Engineer: The target is bacterial dodecin: MHATNANKHQDVIRIVASSTKSFDDAVRNGISQILQGPHHDNLRFTNYEVVGFQGTIKHDDNKCEVMLFQVVMEAAGDHIQQPT

The starting antibody Fv, with heavy (H:) and light (L:) chains each numbered sequentially, is: VH: EVQLLESGGGLVQPGGSLRLSCAASGFTVSSNDMSWVRQAPGKGLEWVSSIFYSSGRTYYADSVKGRFTISRDNSKNTLYLQMNSLRAEDTAVYYCAREEDETNTWKQEDPVWGQGTTVTVSS VL: QAVLTQPASLSASPGASASLTCTLRSDINVGNYYIYWYQQKPGSPPQYLLRYFLDLNKQQGSGVPSRFSGSKDASANAGILLISGLQSEDEADYYCMISNQSHYVFGGGTKLTVL

Modelled complex:
């Protein structure tokens, strides 16, 4: 028996993810982190939306560089129907 | 001055209900991430529930999901925790907290906690 | 397997340093999380100390002495709270916390005794 109501809305989780390489890599890191959280046993994730881009700057004498690429994501999943 | 004041705790029988309140001053509840955290006697801290201001979404620990509901009343600048189907293991001091918003890198403020309100669930 | 593991107790002498560890479960990479630290004295609510992600991504709590600092040990998959110049008032329970996909998770806490 699904716990969702008749409105059929997906459940959404918030993920804050980072990379020293790129925003694209930060997104991939965020999605791969789903298996580290409490929700992956109960939800089948199908789609995501990036809702924010942020990061930090390293400002040295001769350079100004992005030090950290960070994304705020919402990932959406459907409830997994229990076996039997 | 930023302050959080919890109220509504008390003695209740198993299966009963309580509504906790958290009155905020010095900031706006609806513009901040807010949480409830509890501590059973002699035990550690356990997160209970959060409401995130940017999305308005609510989240619950597995131990309380389906029984507790976090909400807020913007006109009263107050956070609530409706607790239903209470069990002995829900006995704890319940703290209200304003969380730091990790999604806002321009403004870094301390998390703020209230003094707590005690809930005792026993026959 | 607990998400965050802290030793139950730690003792150190006044004036010395204490290094409190907060180890993440092996499938959770410490490099991906802010590690928040709280101090709690008997009969009082927890008090925020600091948070640490990287040296350029950290924040000291208001009024928290600079002898409290955060770091990470990537090889141990752990957050670290360092308390230098220990004083008797540092005797307390210390909790670490992370936000893991909209769930906050606390460690079990470490009781620090200053002897």
């Amino acid at each position: 028996m699904h716990a969702t109501n008749a409105n059929k809305h997906q459940d959404v989780i918030r993920i804050v993810a980072s990379s020293t390489k790129s925003f694209d890599d930060a997104v991939r890191n965020g999605i791969s982190q789903i298996l580290q959280g409490p929700h992956h046993d109960n939800l089948r994730f199908t789609n995501y939306e990036v809702v924010g881009f942020q990061g930090t700057i390293k400002h040295d004498d001769n350079k100004c560089e992005v030090m950290l690429f960070q994304v705020v994501m919402e990932a959406a999943g459907d409830h997994i129907q229990q076996p039997t | 001055e930023v302050q959080l004041l919890e109220s509504g705790g008390g003695l209740v029988q198993p299966g009963g209900s309580l509504r906790l309140s958290c009155a905020a001053s010095g900031f706006t509840v609806s513009s901040n991430d807010m949480s409830w955290v509890r501590q059973a006697p002699g035990k550690g801290l356990e997160w209970v529930s959060s409401i995130f201001y940017s999305s308005g979404r609510t989240y619950y620990a597995d131990s309380v999901k389906g029984r507790f509901t976090i909400s807020r009343d913007n006109s009263k600048n107050t956070l609530y925790l409706q607790m239903n189907s209470l069990r002995a293991e829900d006995t704890a001091v319940y703290y209200c907290a304003r969380e730091e918003d990790e999604t806002n890198t321009w403004k870094q403020e301390d998390p703020v906690w209230g003094q707590g309100t005690t809930v005792t669930v026993s026959s | 397997q607990a998400v965050l593991t802290q030793p139950a107790s730690l003792s150190a002498s006044p004036g010395a340093s204490a290094s409190l560890t907060c180890t993440l479960r092996s499938d959770i990479n410490v490099g991906n999380y802010y590690i928040y630290w709280y101090q709690q004295k008997p009969g009082s609510p927890p008090q925020y100390l600091l948070r640490y992600f990287l040296d350029l991504n950290k924040q000291q709590g208001s009024g928290v002495p600079s002898r409290f600092s955060g770091s990470k040990d990537a090889s141990a998959n752990a957050g670290i709270l360092l308390i230098s110049g220990l004083q008797s008032e540092d005797e307390a329970d210390y909790y670490c916390m992370i936000s893991n996909q909209s769930h906050y998770v606390f460690g079990g806490g470490t009781k620090l005794t200053v002897l």

Nothing here is measured; all structures and effects on binding are a model's predictions.

Briefly, how do H:Phe52→Trp, H:Thr103→Leu and L:Tyr104→Glu together change binding?

Analyst: They are predicted to erode it, so the start remains the working design. H:Phe52 and H:Thr103 lie against target Arg14, the threonine also meets target Val72, and L:Tyr104 grazes Arg14. The mutant cannot be placed reliably, and no single mutation can be blamed.

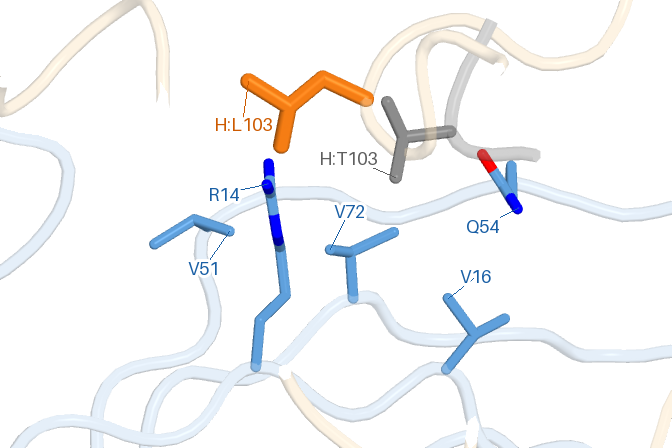
H:Thr103→Leu, with the old side chain gray, the new one orange, and target Arg14, Val51 and Val72 blue. The close-ups each come from a single predicted structure, whose polar contacts are dashed; some don't hold up in repeat predictions, and the text doesn't count them.

Engineer: How would you describe the impact of L:Leu56→Phe?

Analyst: Positive, the model predicts, and it is carried forward. The leucine touches target Lys58 and Met67; the ring meets Thr56, Met67 and Leu68, plausibly covering this largely nonpolar patch better. Elsewhere, L:Tyr34 gains a hydrogen bond to target Gln70, while those to target Gln36 and His39 from L:Asp27 and L:His103 disappear.

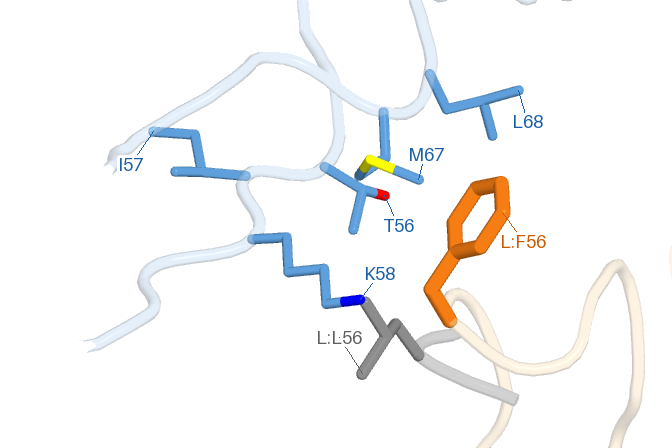
L:Leu56→Phe beside target Thr56, Lys58, Met67 and Leu68.

Engineer: Does H:Thr103→Leu alone compromise binding relative to the working design?

Analyst: Yes, predicted binding falls sharply. Threonine rests against target Arg14 and Val72, but the leucine mutant has no trustworthy bound structure, so contacts cannot explain the loss.

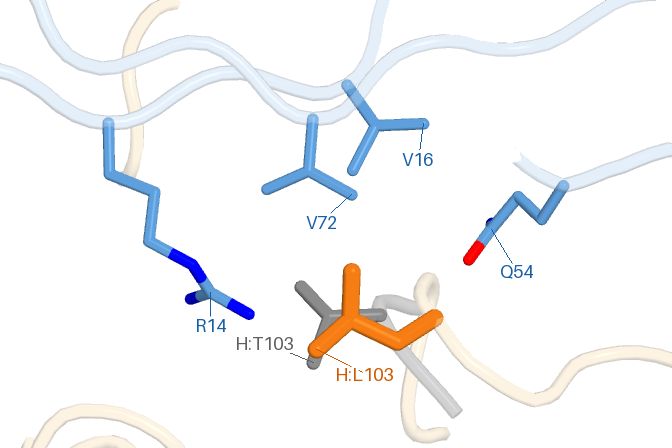
H:Thr103→Leu near target Arg14, Val16, Gln54 and Val72.

Engineer: What happens when the binder carries L:Phe53→Ser?

Analyst: Modelled binding deteriorates greatly. The ring covers target Ser18 and Leu68. The mutant's placement is uncertain, but small, polar serine presumably cannot replace that packing.

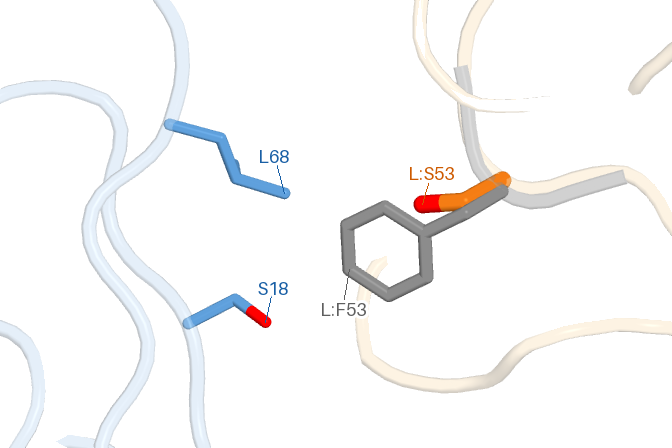
L:Phe53→Ser overlaid on the earlier design's pose, with target Ser18 and Leu68.

Engineer: How would you classify the combined effect of H:Phe52→Pro, H:Asp101→Thr and L:Tyr34→Val?

Analyst: Predicted binding is greatly decreased. Beforehand, H:Phe52 leans on target Arg14, H:Asp101 brushes it, and L:Tyr34 hydrogen-bonds to target Gln70. Losing the ring and the tyrosine hydroxyl could both matter, but no dependable complex emerges to show it.

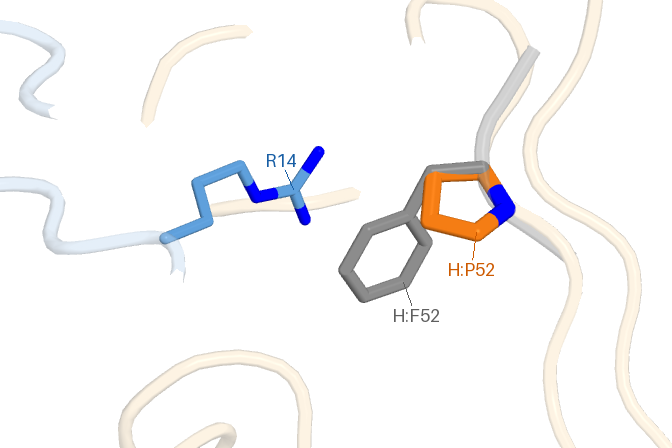
H:Phe52→Pro superimposed on the earlier design's pose, with target Arg14.

Engineer: What do H:Arg57→Leu, L:Phe56→Leu and L:Asn57→Val do to binding?

Analyst: They are expected to erode it severely. H:Arg57 contacts target Val12, L:Phe56 covers the patch around target Met67, and L:Asn57 hydrogen-bonds to target Thr56. The new contacts are uncertain, though the mutant undoes an earlier gain and valine's side chain cannot hydrogen-bond.

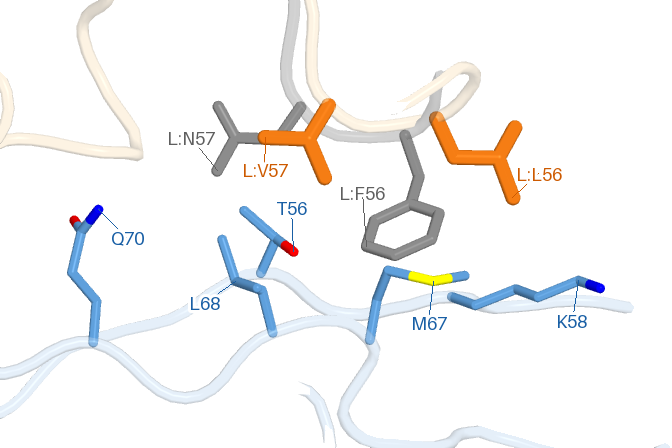
L:Phe56→Leu and L:Asn57→Val near target Thr56, Met67 and Leu68.

Engineer: What is the impact of L:Ile28→Leu?

Analyst: Positive in the prediction, so it joins the working design. Isoleucine hardly reaches Gln36 on the target's helix, whereas leucine settles against it, perhaps because it branches farther from the backbone. H:Asn104 also gains a backbone hydrogen bond to target Gln54.

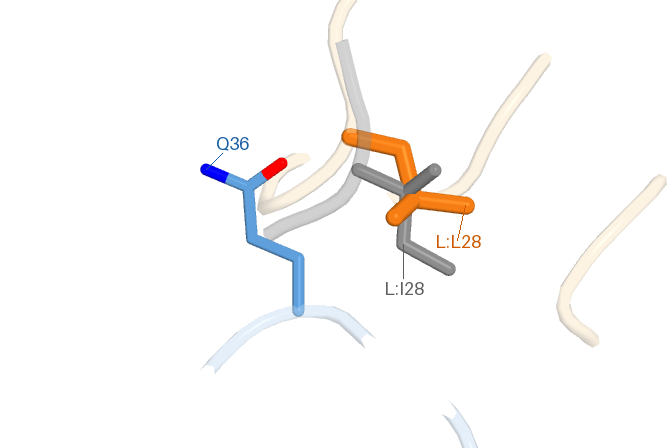
L:Ile28→Leu beside target Gln36.

Engineer: Does L:Asn57→Ser compromise binding?

Analyst: Yes, according to the model. Asparagine hydrogen-bonds to target Thr56 and rests on Leu68. Serine only skims both, suggesting it is too short, and new packing between H:Glu102 and target Val16 does not compensate.

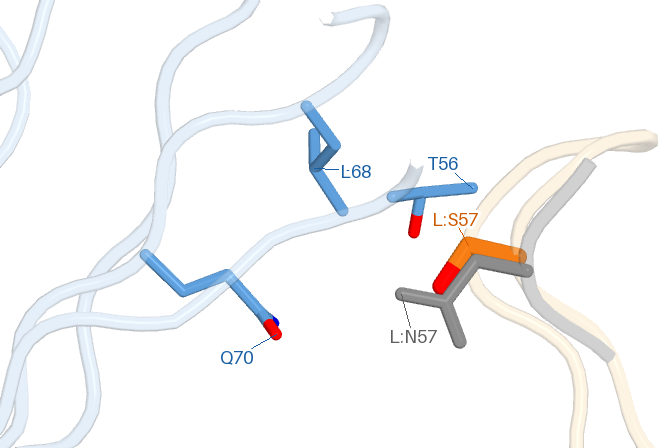
L:Asn57→Ser with target Thr56, Leu68 and Gln70.

Engineer: What happens to binding with L:Asn100→Gly?

Analyst: It is predicted to deteriorate. Asparagine hydrogen-bonds to the backbone of target Gln36, while glycine merely brushes target Pro38 and His39. L:Asn32 gains a hydrogen bond to target Gln33, but other contacts vanish, including H:Arg57's salt bridge to target Glu74. A more flexible loop may unsettle the wider interface.

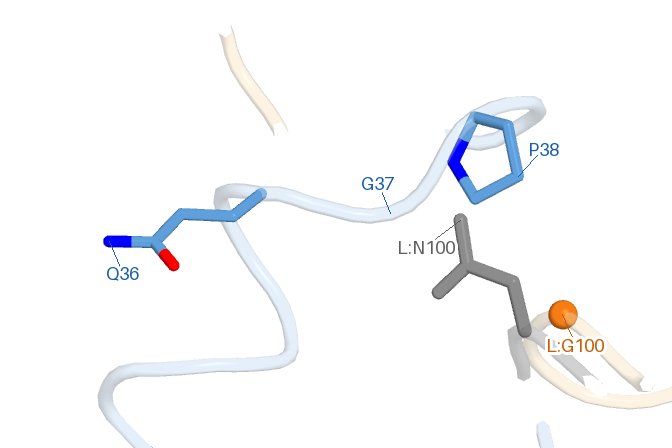
L:Asn100→Gly near target Gln36, Gly37 and Pro38.

Engineer: With H:Phe52→Leu, H:Arg57→Tyr and L:Asn57→Asp, is binding increased, decreased or unchanged?

Analyst: Greatly decreased, as computed. H:Leu52 still touches target Arg14. H:Tyr57 keeps target Val12 and adds Thr4 but forfeits the Glu74 salt bridge, while L:Asp57 keeps target Leu68 but loses the Thr56 hydrogen bond. These polar losses are plausible causes, though neither is isolated here.

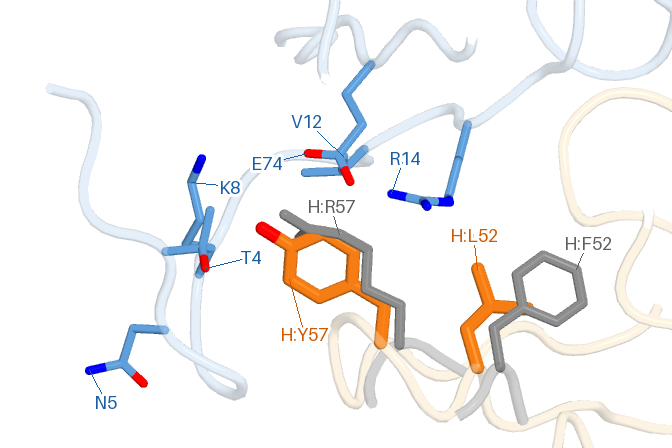
H:Arg57→Tyr and H:Phe52→Leu with target Thr4, Val12, Arg14 and Glu74.

Engineer: How do H:Phe52→Tyr, H:Thr105→Phe and L:Gln101→Asn change binding?

Analyst: They sharply erode predicted binding. The new heavy-chain residues still meet target Arg14 and Gln54, respectively. The shorter L:Asn101 keeps target Ile13 but trades Ile34, Gly37 and a hydrogen bond to the Gln33 backbone for packing and hydrogen bonding with His40. Losing hold of the helix may contribute, as may the other mutations.

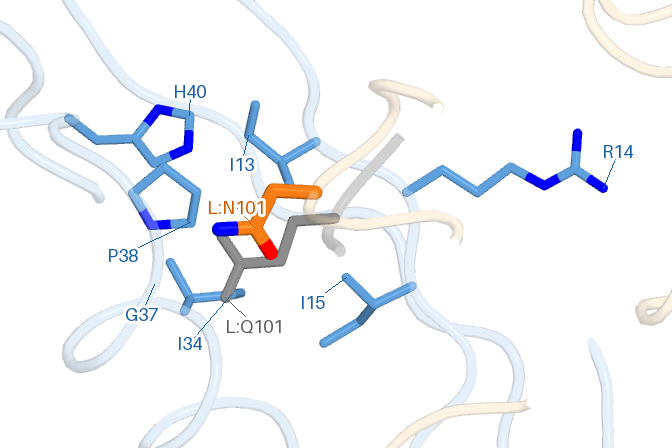
L:Gln101→Asn among target Ile13, Ile34, Gly37 and His40.

Engineer: How would you describe the impact of H:Thr103→Leu on the current working design?

Analyst: Negligible, the model suggests, so it is not kept. Leucine retains target Val72 and exchanges Arg14 for Val51, while H:Glu102 gains a salt bridge to Arg14. Only L:Ile28→Leu separates this background from the one where the same mutation fares far worse, and the contacts do not explain the difference.

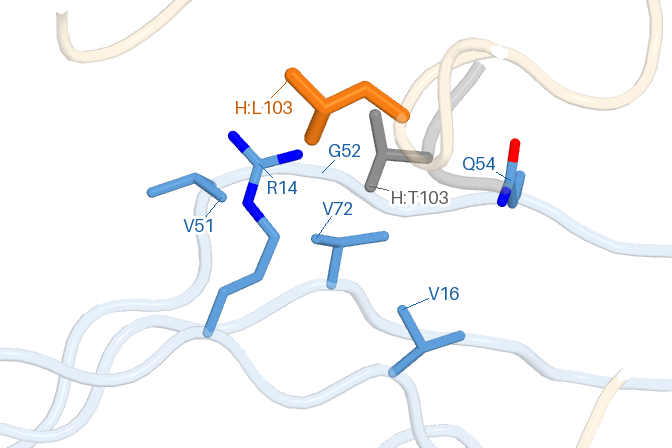
H:Thr103→Leu with target Arg14, Val51 and Val72.

Engineer: Does combining H:Ser54→His, H:Ser55→Arg and H:Thr103→Leu compromise binding?

Analyst: No, it is a predicted improvement, and all three are carried forward. The serines make little target contact, whereas H:His54 rests on target Val51 and H:Arg55 forms salt bridges with target Glu49 and Glu74. H:Leu103 again meets Val51 and Val72. Since leucine alone is neutral here, the gain probably needs one or both serine replacements.

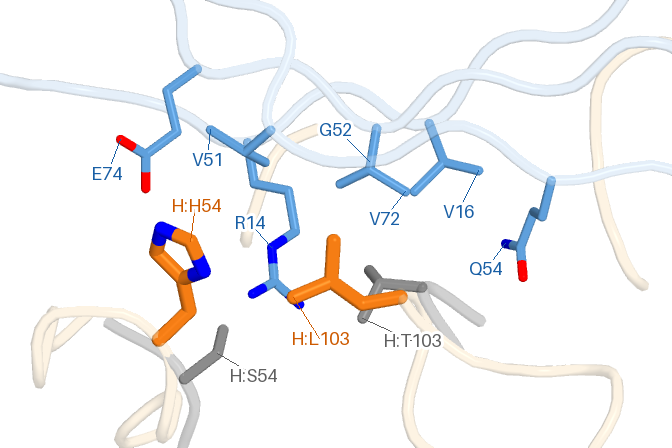
H:Thr103→Leu and H:Ser54→His near target Val51, Val72 and Glu74.

Engineer: What happens when the binder carries H:Phe52→Thr?

Analyst: Binding is expected to deteriorate. Threonine still touches target Arg14, but presumably suits its flat, charged group less well than a ring does. L:Asn100 gains a hydrogen bond to the target backbone, while L:Gln101 and L:Ser102 lose backbone hydrogen bonds to target His39 and Arg14.

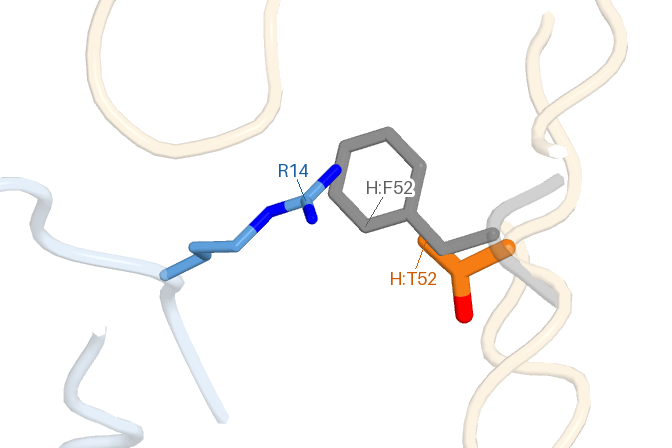
H:Phe52→Thr beside target Arg14.

Engineer: How would you classify the effect of H:Tyr59→Trp?

Analyst: Predicted binding is decreased. Tyrosine hydrogen-bonds to the backbone of target Val12. Tryptophan instead lies against Val12 and Ile13, and H:Leu103 loses target Val51. A well-placed hydroxyl seems worth more here than extra surface.

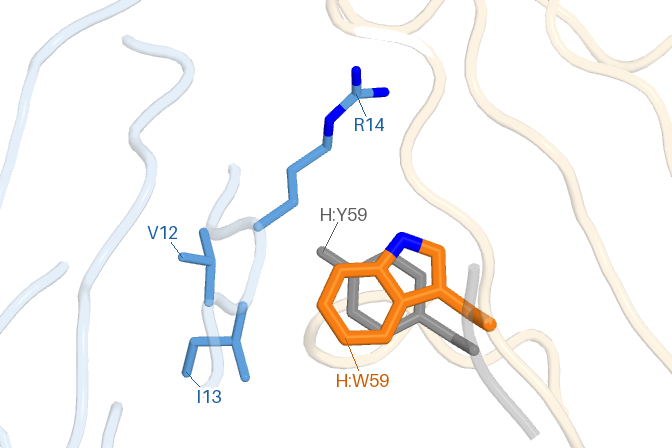
H:Tyr59→Trp with target Val12, Ile13 and Arg14.

Engineer: How do H:Tyr59→Met, H:Leu103→Val and L:Gln101→Met change binding?

Analyst: They erode it severely in the model. H:Met59 loses the hydrogen bond to target Val12, and H:Val103 no longer reaches target Val51. L:Met101 preserves the packing but not glutamine's hydrogen bonds, and H:Arg55 loses its bridge to target Glu74. The individual costs cannot be separated.

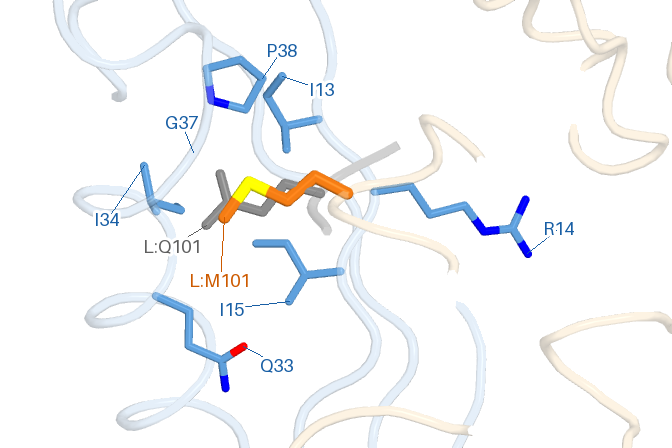
L:Gln101→Met among target Ile13, Gln33, Ile34 and Gly37.

Engineer: Which design is best overall?

Analyst: The one carrying L:Leu56→Phe, L:Ile28→Leu, H:Ser54→His, H:Ser55→Arg and H:Thr103→Leu. It is predicted to bind far better than the start, with a confidently modelled interface. Its sequence is: VH: EVQLLESGGGLVQPGGSLRLSCAASGFTVSSNDMSWVRQAPGKGLEWVSSIFYHRGRTYYADSVKGRFTISRDNSKNTLYLQMNSLRAEDTAVYYCAREEDELNTWKQEDPVWGQGTTVTVSS VL: QAVLTQPASLSASPGASASLTCTLRSDLNVGNYYIYWYQQKPGSPPQYLLRYFLDFNKQQGSGVPSRFSGSKDASANAGILLISGLQSEDEADYYCMISNQSHYVFGGGTKLTVL

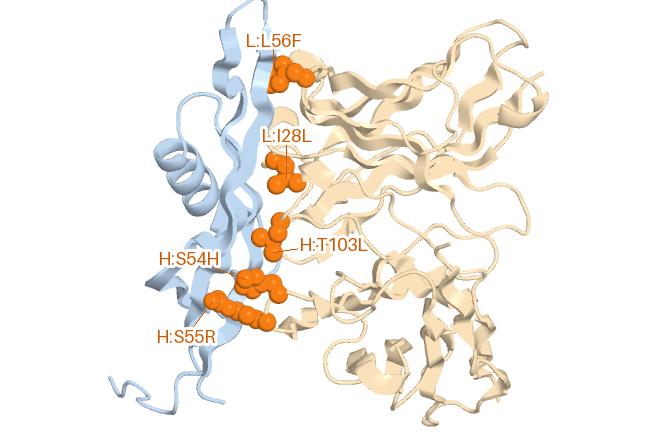
The final complex, with the target pale blue, the binder pale orange and side chains differing from the start as orange spheres.

Engineer: What does this target want from a binder?

Analyst: The predictions favor surrounding target Arg14 with the ring of H:Phe52 and the acidic H:Asp33 and H:Glu102. Nearby, the positive H:Arg55 and H:Arg57 meet the target's acidic Glu49 and Glu74 patch, while H:His54 and H:Leu103 cover target Val51, though leucine's effect depends on its background. In the light chain, they favor aromatic L:Phe53 and L:Phe56 over target Leu68 and Met67, and L:Leu28 against target Gln36.

They also favor polar side chains that reach their hydrogen-bond partners: H:Tyr59 to the target's Val12 backbone, L:Asn57 to Thr56 and, on less direct evidence, L:Gln101 to the helix backbone and L:Tyr34 to Gln70. They argue against replacing H:Phe52 or L:Phe53 with small polar residues, shortening L:Asn57, putting glycine at L:100, or trading hydrogen bonds for bulk.